The starting design was a 67-residue minibinder that laid its helix across a largely helical face of its target, an acyl carrier protein from Streptomyces. All structures and binding outcomes described here were computed, and none was measured.

Target sequence: MNDERTAPTGPTAEAEVLAQVLEMIGAVLGEPVEDFHDGEVGRETLLHEDLDMVSIDFADLGGRLATAYGERVNMAEYFAELDLSQLMYLTVGDLVDHVVSCLQGDAAGTAGHRT

Starting binder sequence: SSSYDLTILDVDGDIIIFELNGKKYKLEGNEVTNISGDDDDDELSEEERFKAKVIGDSIYAQIKAKS

Structure prediction before any mutation:
């Protein structure tokens, strides 16, 4: 049974999202992230400069995020709100924080009832 | 606060027309061009083209994920 779509919230949600984001980045790049920066890829790692991610890789990652987390994660809108400097210097941690905020309803309206 | 101004103007198969911060772009295939009423490909810096491409490809991916 695969329940990865029900990501936990709170402090452990950040750790779970970070792990999933790193896994997705590895899939986008075609090799494990451990092969970069002597296995020291983490929150401070730059997506574009350190991991050589280009536009199609950002989009691929965004599509994977939308599949895993649903429409609460809209990476096209997120990237559009960044200026050039912010996008060029976007880190893994920035991405993780955005995803966590989307899942907690902080960044995009909180219409997601937990009922 | 500087807000982004992203508008999807047209989606026709694999072609996406969008406007970002007052400039129009066309994504077709793996290329993005500025179509703001001029011939356009010599006016974009590398960074501007990168951002436009990221956004265009991301719109495409988002649409595909919803359909």
């Amino acid at each position: 049974m695969n329940d990865e779509r029900t990501a936990p919230t709170g402090p452990t949600a950040e750790a779970e999202v970070l792990a999933q984001v790193l896994e997705m980045i590895g899939a986008v790049l075609g090799e494990p992230v451990e092969d970069f920066h002597d296995g020291e890829v983490g929150r401070e790692t730059l997506l574009h400069e350190d991991l050589d991610m280009v536009s199609i890789d950002f989009a691929d990652l965004g599509g994977r995020l939308a599949t895993a987390y649903g429409e609460r994660v809209n990476m096209a809108e997120y990237f559009a709100e960044l200026d050039l400097s912010q996008l060029m210097y976007l880190t893994v941690g920035d991405l993780v924080d955005h995803v966590v905020s989307c899942l907690q309803g902080d960044a995009a309206g909180t219409a997601g009832h937990r009922t | 606060s500087s807000s982004y101004d992203l508008t999807i103007l047209d989606v026709d198969g694999d072609i996406i027309i969008f406007e970002l911060n007052g400039k129009k772009y066309k994504l077709e295939g793996n290329e993005v061009t500025n179509i703001s009423g001029d011939d356009d490909d010599d006016e974009l810096s590398e960074e501007e083209r990168f951002k436009a491409k990221v956004i265009g490809d991301s719109i495409y991916a988002q649409i595909k994920a919803k359909s």

On the binder helix, F50 sat among target H48, V54, F58, L87 and M88, while the binder's own V54 met target S55, F58, F79 and L87. Binder I55 and S58 extended the interface toward target F79, A80 and A76, and binder E47 and E48 lay against target L84. Binder K51 and K53 made hydrogen bonds to the target. Outside the helix, binder Y4 and L6 covered target A80.

Each variant was made from the baseline, meaning the best design up to that point, and compared with it. Residues below belong to the binder unless marked as the target's.

The first variant combined Y4R and F50E. Y4, in a loop, had rested on target A80 and E81, and F50 had occupied the mostly nonpolar patch around target F58, L87 and M88. The predicted outcome for engagement of the target was a loss. The binder could no longer be placed reliably. Putting a carboxylate among hydrocarbon side chains was a likely cause, although the effect of Y4R was not separated out.

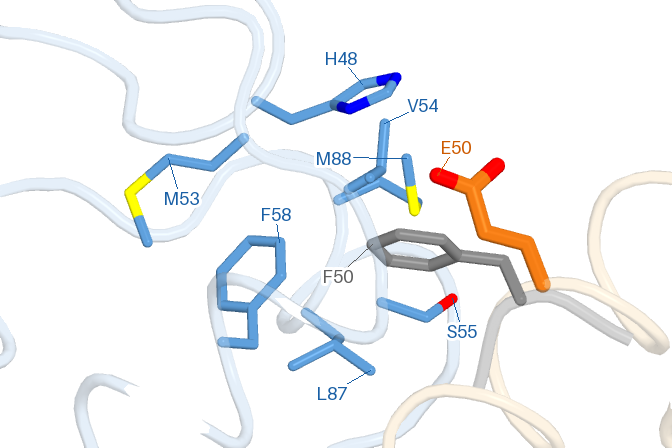
F50E near target H48, V54, F58, L87 and M88, with the old side chain in gray, the new one in orange and target residues in blue. Dashes in these pictures mark polar contacts in a single prediction; the text counts only contacts that most of the models share.

K51L, K53D, V54I and Q62E were tried together, all on the helix. K51 had hydrogen-bonded to the backbone of target L82, and K53 to target S55. V54 had sat against target F58 and F79, and Q62 had grazed target N74, M75 and A76. This form of the binder was predicted to grip the target less tightly. No dependable arrangement emerged, perhaps because both lysines' hydrogen bonds were gone, though any of the substitutions could have contributed.

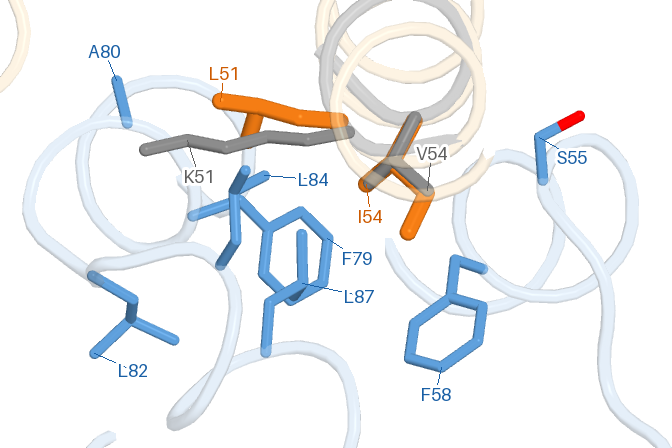
V54I and K51L with target S55, F58, F79, L82, L84 and L87.

The next variant paired D12E with Q62N. D12, on the first strand, had no lasting contact with the target, and Q62 only skimmed target N74 to A76. Computed affinity after these substitutions was about unchanged. E12 stayed out of the interface, and N62 brushed target N74 and A76. Both changes altered side-chain length while preserving chemistry at peripheral sites, which probably explained the tolerance.

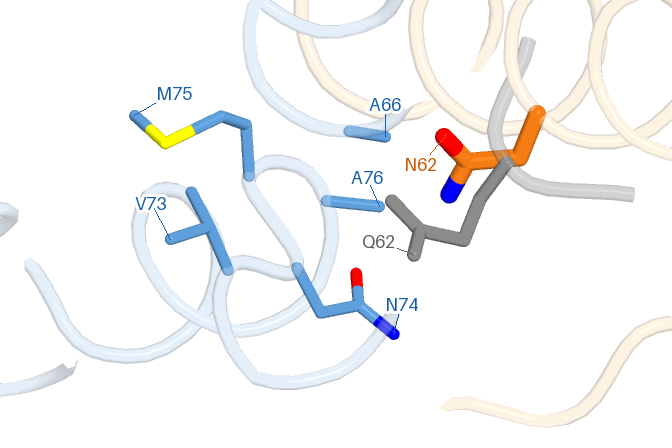
Q62N beside target N74, M75 and A76.

D57F, I59W and Q62D replaced helix residues that made only light contact: D57 with target S55, I56 and A59, I59 with target A76, and Q62 with target N74 to A76. With these substitutions, the modelled association seemed to deteriorate. The complex was too uncertain for contacts to be read. A bulky tryptophan might have crowded its surroundings, but nothing isolated it.

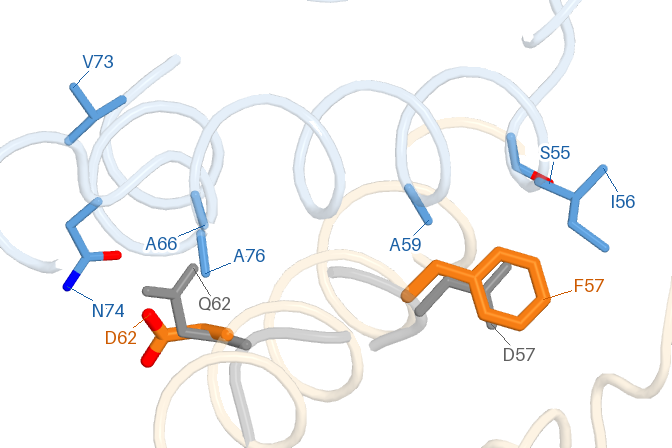
D57F and Q62D with target S55, I56, A59, N74 and A76.

V54I and Q62E were then tried without the lysine substitutions. V54 had contacted target S55, F58, F79 and L87, and Q62 lay at the rim near target N74. Carrying this pair, the binder was essentially unchanged in predicted binding relative to the baseline. I54 kept the same partners, and E62 remained marginal. This pointed to K51L, K53D or both as the source of the second variant's loss.

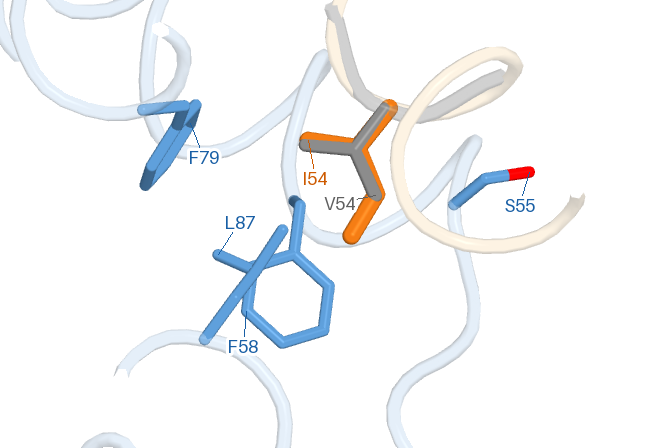
V54I among target S55, F58, F79 and L87.

E47N was tested alone, at a helix position that had leaned on target L84 and M88. The computed outcome for target engagement was no real change. N47 kept target L84 and let go of target M88, suggesting that neither that contact nor the negative charge mattered much.

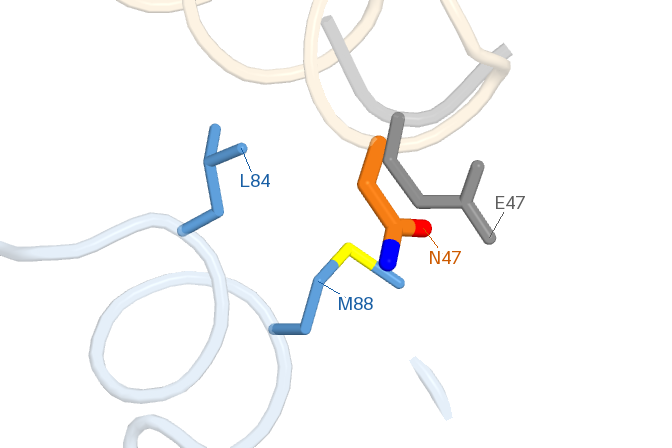
E47N beside target L84 and M88.

E48F and I59L came next. E48 had lain against target L84, and I59 had just reached target A76. The resulting binder was expected to hold the target less tightly. It had no trustworthy placement, so contacts could not explain the loss. The starting design was still the baseline.

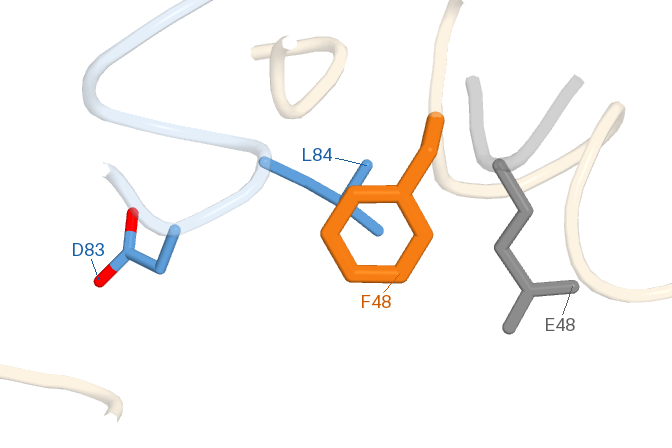
E48F near target D83 and L84, with the variant overlaid on the earlier design's pose.

S58T added a methyl group to a helix residue that had rested on target A76. Predicted affinity after S58T was improved, and this variant became the baseline. T58 contacted target A59, M75 and F79 as well, so the methyl probably filled a small nonpolar hollow between the target's helices. Elsewhere, Q62 gained hydrogen bonds to target N74 and the target M75 backbone, and K66 formed a salt bridge with target E71. K51 slipped off target L84, and K53 lost its hydrogen bond to target S55, which therefore looked dispensable.

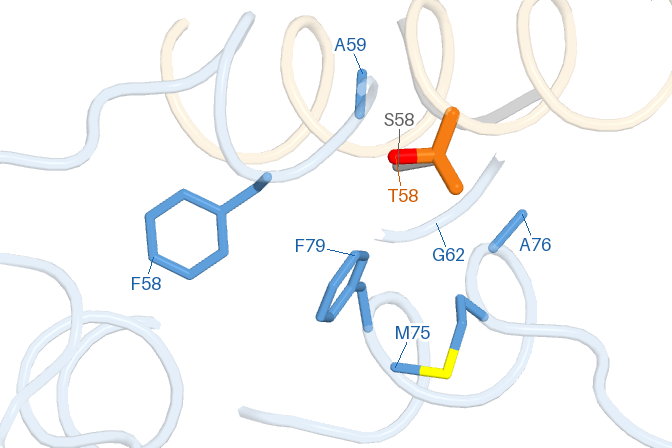
S58T with target A59, M75, A76 and F79.

S2P and D57Y were made on that background. S2 was a loop residue with no regular target partner, and D57 had only skirted target S55, I56 and A59. With this pair, the computed association seemed to improve, and both were carried forward. Y57 settled against those same target residues, P2 stayed clear, and K51 regained target L84. The broad ring plausibly covered this surface better than a short, charged aspartate, although the proline's share was unknown.

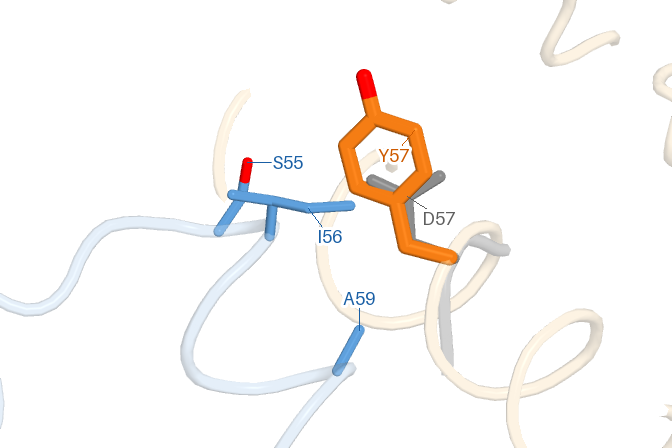
D57Y alongside target S55, I56 and A59.

The following variant held D40E and V54T. D40 lay in a loop outside the interface, whereas V54 was central, touching target S55, F58, F79 and L87. Carrying both, the binder was improved over the baseline in modelled binding, and replaced it. T54 kept valine's neighbours and added a hydrogen bond to target S55, as did the backbone of F50. A65 came against target G63, while E40 found no partner. Threonine resembles valine in shape but offers a hydroxyl, which likely suited a serine at the edge of a nonpolar patch, though V54T was not tested alone.

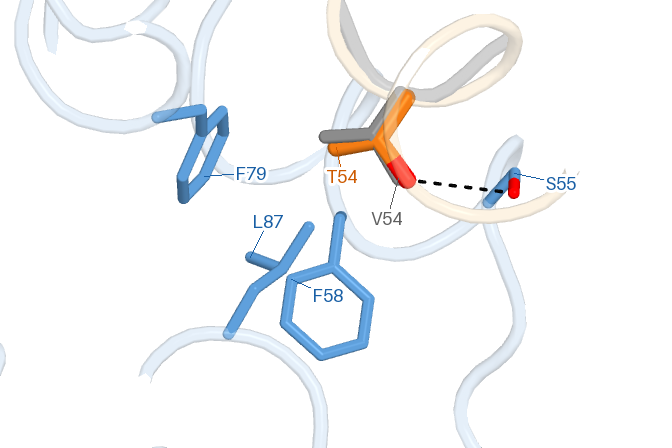
V54T among target S55, F58, F79 and L87.

D5S, Q62L and K66A were introduced together. Loop residue D5 had no persistent target contact, Q62 had hydrogen-bonded to target N74 and the backbone of target M75 and A76, and K66 by then only grazed target E71. The predicted outcome for engagement of the target was an improvement, and all three were kept. L62 lightly touched target G62, G63, A66 and N74 to A76. S5 and A66 had no steady partners, L6 lost target E77, and A65 eased off target G63. These contacts did not explain the gain. Possibly the exposed polar bonds had been worth little in competition with water.

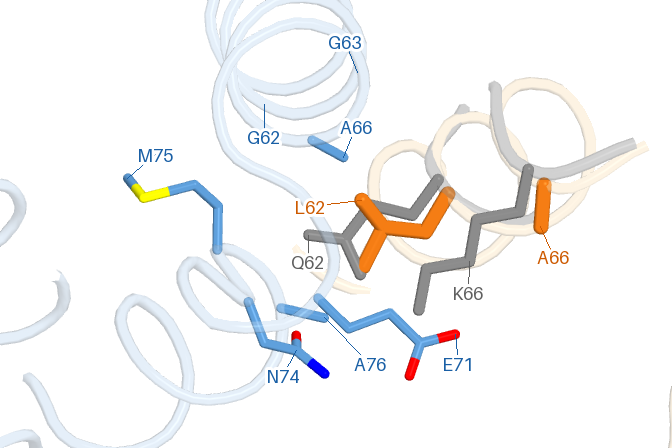
Q62L and K66A with target G63, A66, E71, N74, M75 and A76.

G37P, D42K, A61K and A65I followed. G37 and D42 were loop residues off the interface. On the helix, A61 had faintly contacted target A59 and G63, and A65 target G63, A66 and T67. This form was predicted to grip the target more tightly and became the baseline. K61 lay against target A59 and D60, and I65 against target G63, while P37 and K42 remained uninvolved. The longer side chains probably closed gaps that alanine left, with lysine also bringing positive charge near an aspartate. Credit could not be divided among the four.

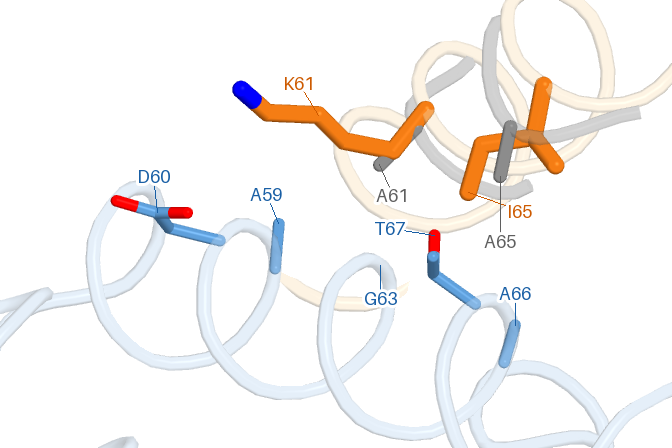
A61K and A65I with target A59, D60, G63, A66 and T67.

Y4L was combined with I55V. Y4 had spanned target E77, A80 and E81, and I55 had pressed on target F79 and A80. Modelled affinity after the pair was roughly unchanged, and neither was adopted. L4 reached only target E81, while V55 kept both partners. T54 picked up target L87, and K61 lost target D60. The ring at position 4 thus seemed optional, which cast more suspicion on F50E in the first variant.

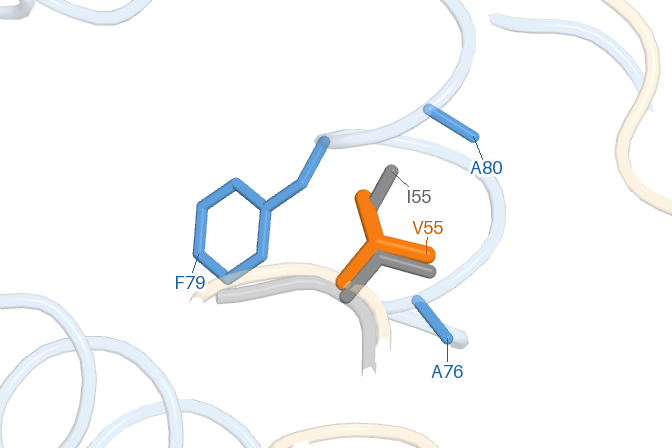
I55V beside target A76, F79 and A80.

Another variant carried F50V, K51F, T54S and I65N. F50 had filled the patch around target F58, L87 and M88, and K51 had bonded to the backbone of target A80 and L82. T54 had bonded to target S55, and I65 had covered target G63. With these substitutions, the predicted association seemed to deteriorate sharply. No credible bound arrangement remained. Lost nonpolar surface at positions 50, 54 and 65, and a side chain unable to donate hydrogen bonds at 51, were all plausible contributors.

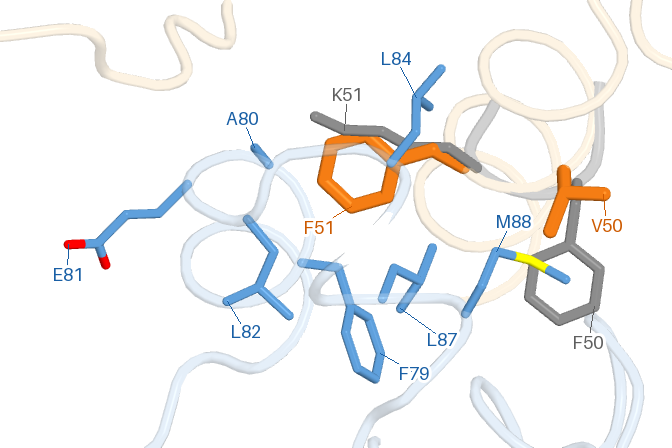
F50V and K51F near target F79, A80, L82, L84, L87 and M88, with the variant superimposed on the earlier design's pose.

L6Q and E47M were tried next. L6, on the first strand, had sat over target A76 and A80, and E47 had touched target L84. Carrying them, the binder was severely impaired in computed binding relative to the baseline. Q6 retained only target A80, and Y4 lost target E77 and A80. M47 reached target L84 and M88, and T54 gained target L87. Since Y4L had shed the same contacts as Y4 did here without harm, a polar glutamine facing the target's alanines was the likelier problem. E47M could not be excluded, however, and the contacts hardly explained so large a loss.

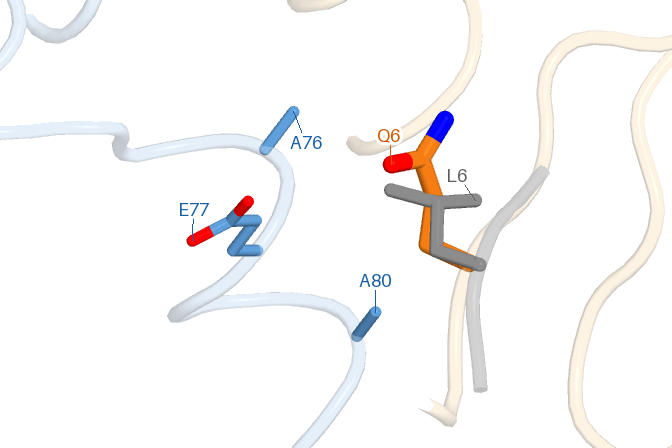
L6Q with target A76, E77 and A80.

F50A, K51L, T54A and I55A were made together on the helix. F50 and T54 had shared target S55 and F58, K51 had bonded to the backbone of target A80 and L82, and I55 had met target F79 and A80. The modelled outcome for target engagement was a large loss. The binder's position on the target became uncertain. The alanines presumably left the central hydrophobic surface uncovered, and leucine could not replace lysine's hydrogen bonds.

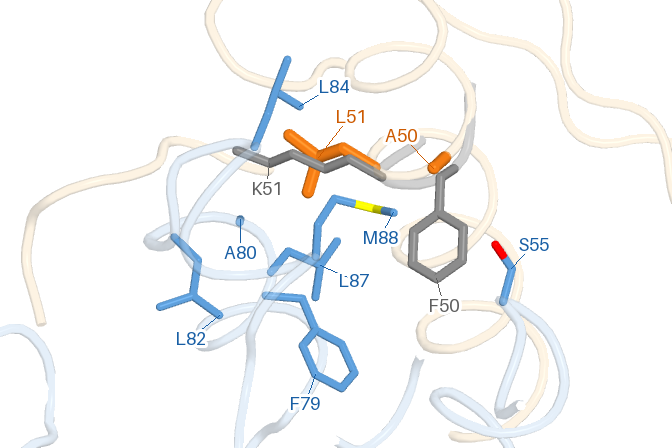
F50A and K51L near target S55, A80, L82, L84, L87 and M88, with the variant overlaid on the earlier design's pose.

K51Y was tested with the reversions K61A and I65A. K51 had lain along target A80, L84 and L87 while bonding to the target backbone. K61 had touched target A59 and D60, and I65 target G63. This form was expected to grip the target less tightly, and the baseline stood. Y51 preserved the hydrogen bonds to target A80 and L82 and contact with target L84 and L87, and T54 gained target L87. However, A61 lost target D60, and A65 only skimmed the surface. That fitted a benefit from longer side chains at 61 and 65, although tyrosine might have had its own cost.

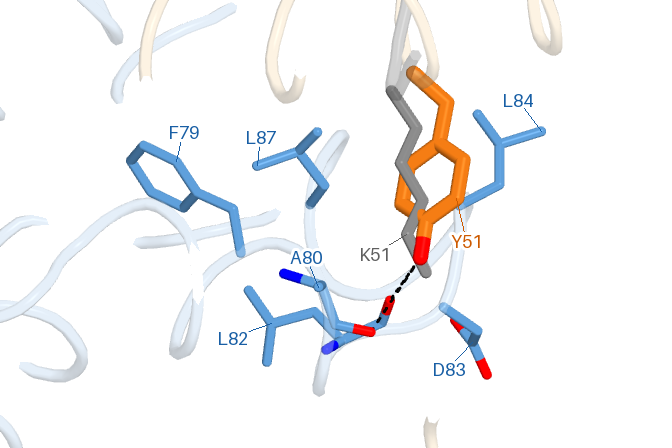
K51Y with target A80, L82, L84 and L87.

The best design overall was the twelfth variant, which carried S2P, D5S, G37P, D40E, D42K, V54T, D57Y, S58T, A61K, Q62L, A65I and K66A. Its predicted binding was far better than that of the starting design, and its interface was modelled with confidence.

Final binder sequence: SPSYSLTILDVDGDIIIFELNGKKYKLEGNEVTNISPDDEDKELSEEERFKAKTIGYTIYKLIKIAS

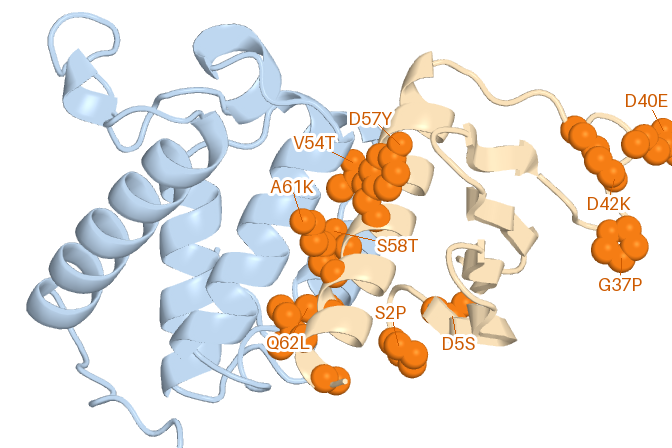
The whole final complex, with the target in pale blue, the binder in pale orange and side chains that differ from the start as orange spheres.

Taken together, the predictions favored a helix whose positions 50, 51, 54, 55 and 58 covered the hydrophobic surface around target F58, F79 and L87. The preferred set had a large aromatic at 50, a long hydrogen-bond donor at 51 to reach the target backbone, and a branched nonpolar residue at 55. Threonine suited both 54, where it bonded to target S55, and 58, where it gave the only gain traced to a single substitution.

Around that core, the favored designs had tyrosine at 57 over target I56, lysine at 61 beside target D60, nonpolar side chains at 62 and 65, and leucine at 6 over target A76 and A80, all inferred from grouped substitutions. Positions 4, 47 and 62 tolerated some variation. The predictions argued against combinations that shrank or charged F50, removed the donor at 51, made L6 polar or cut 61 and 65 back to alanine.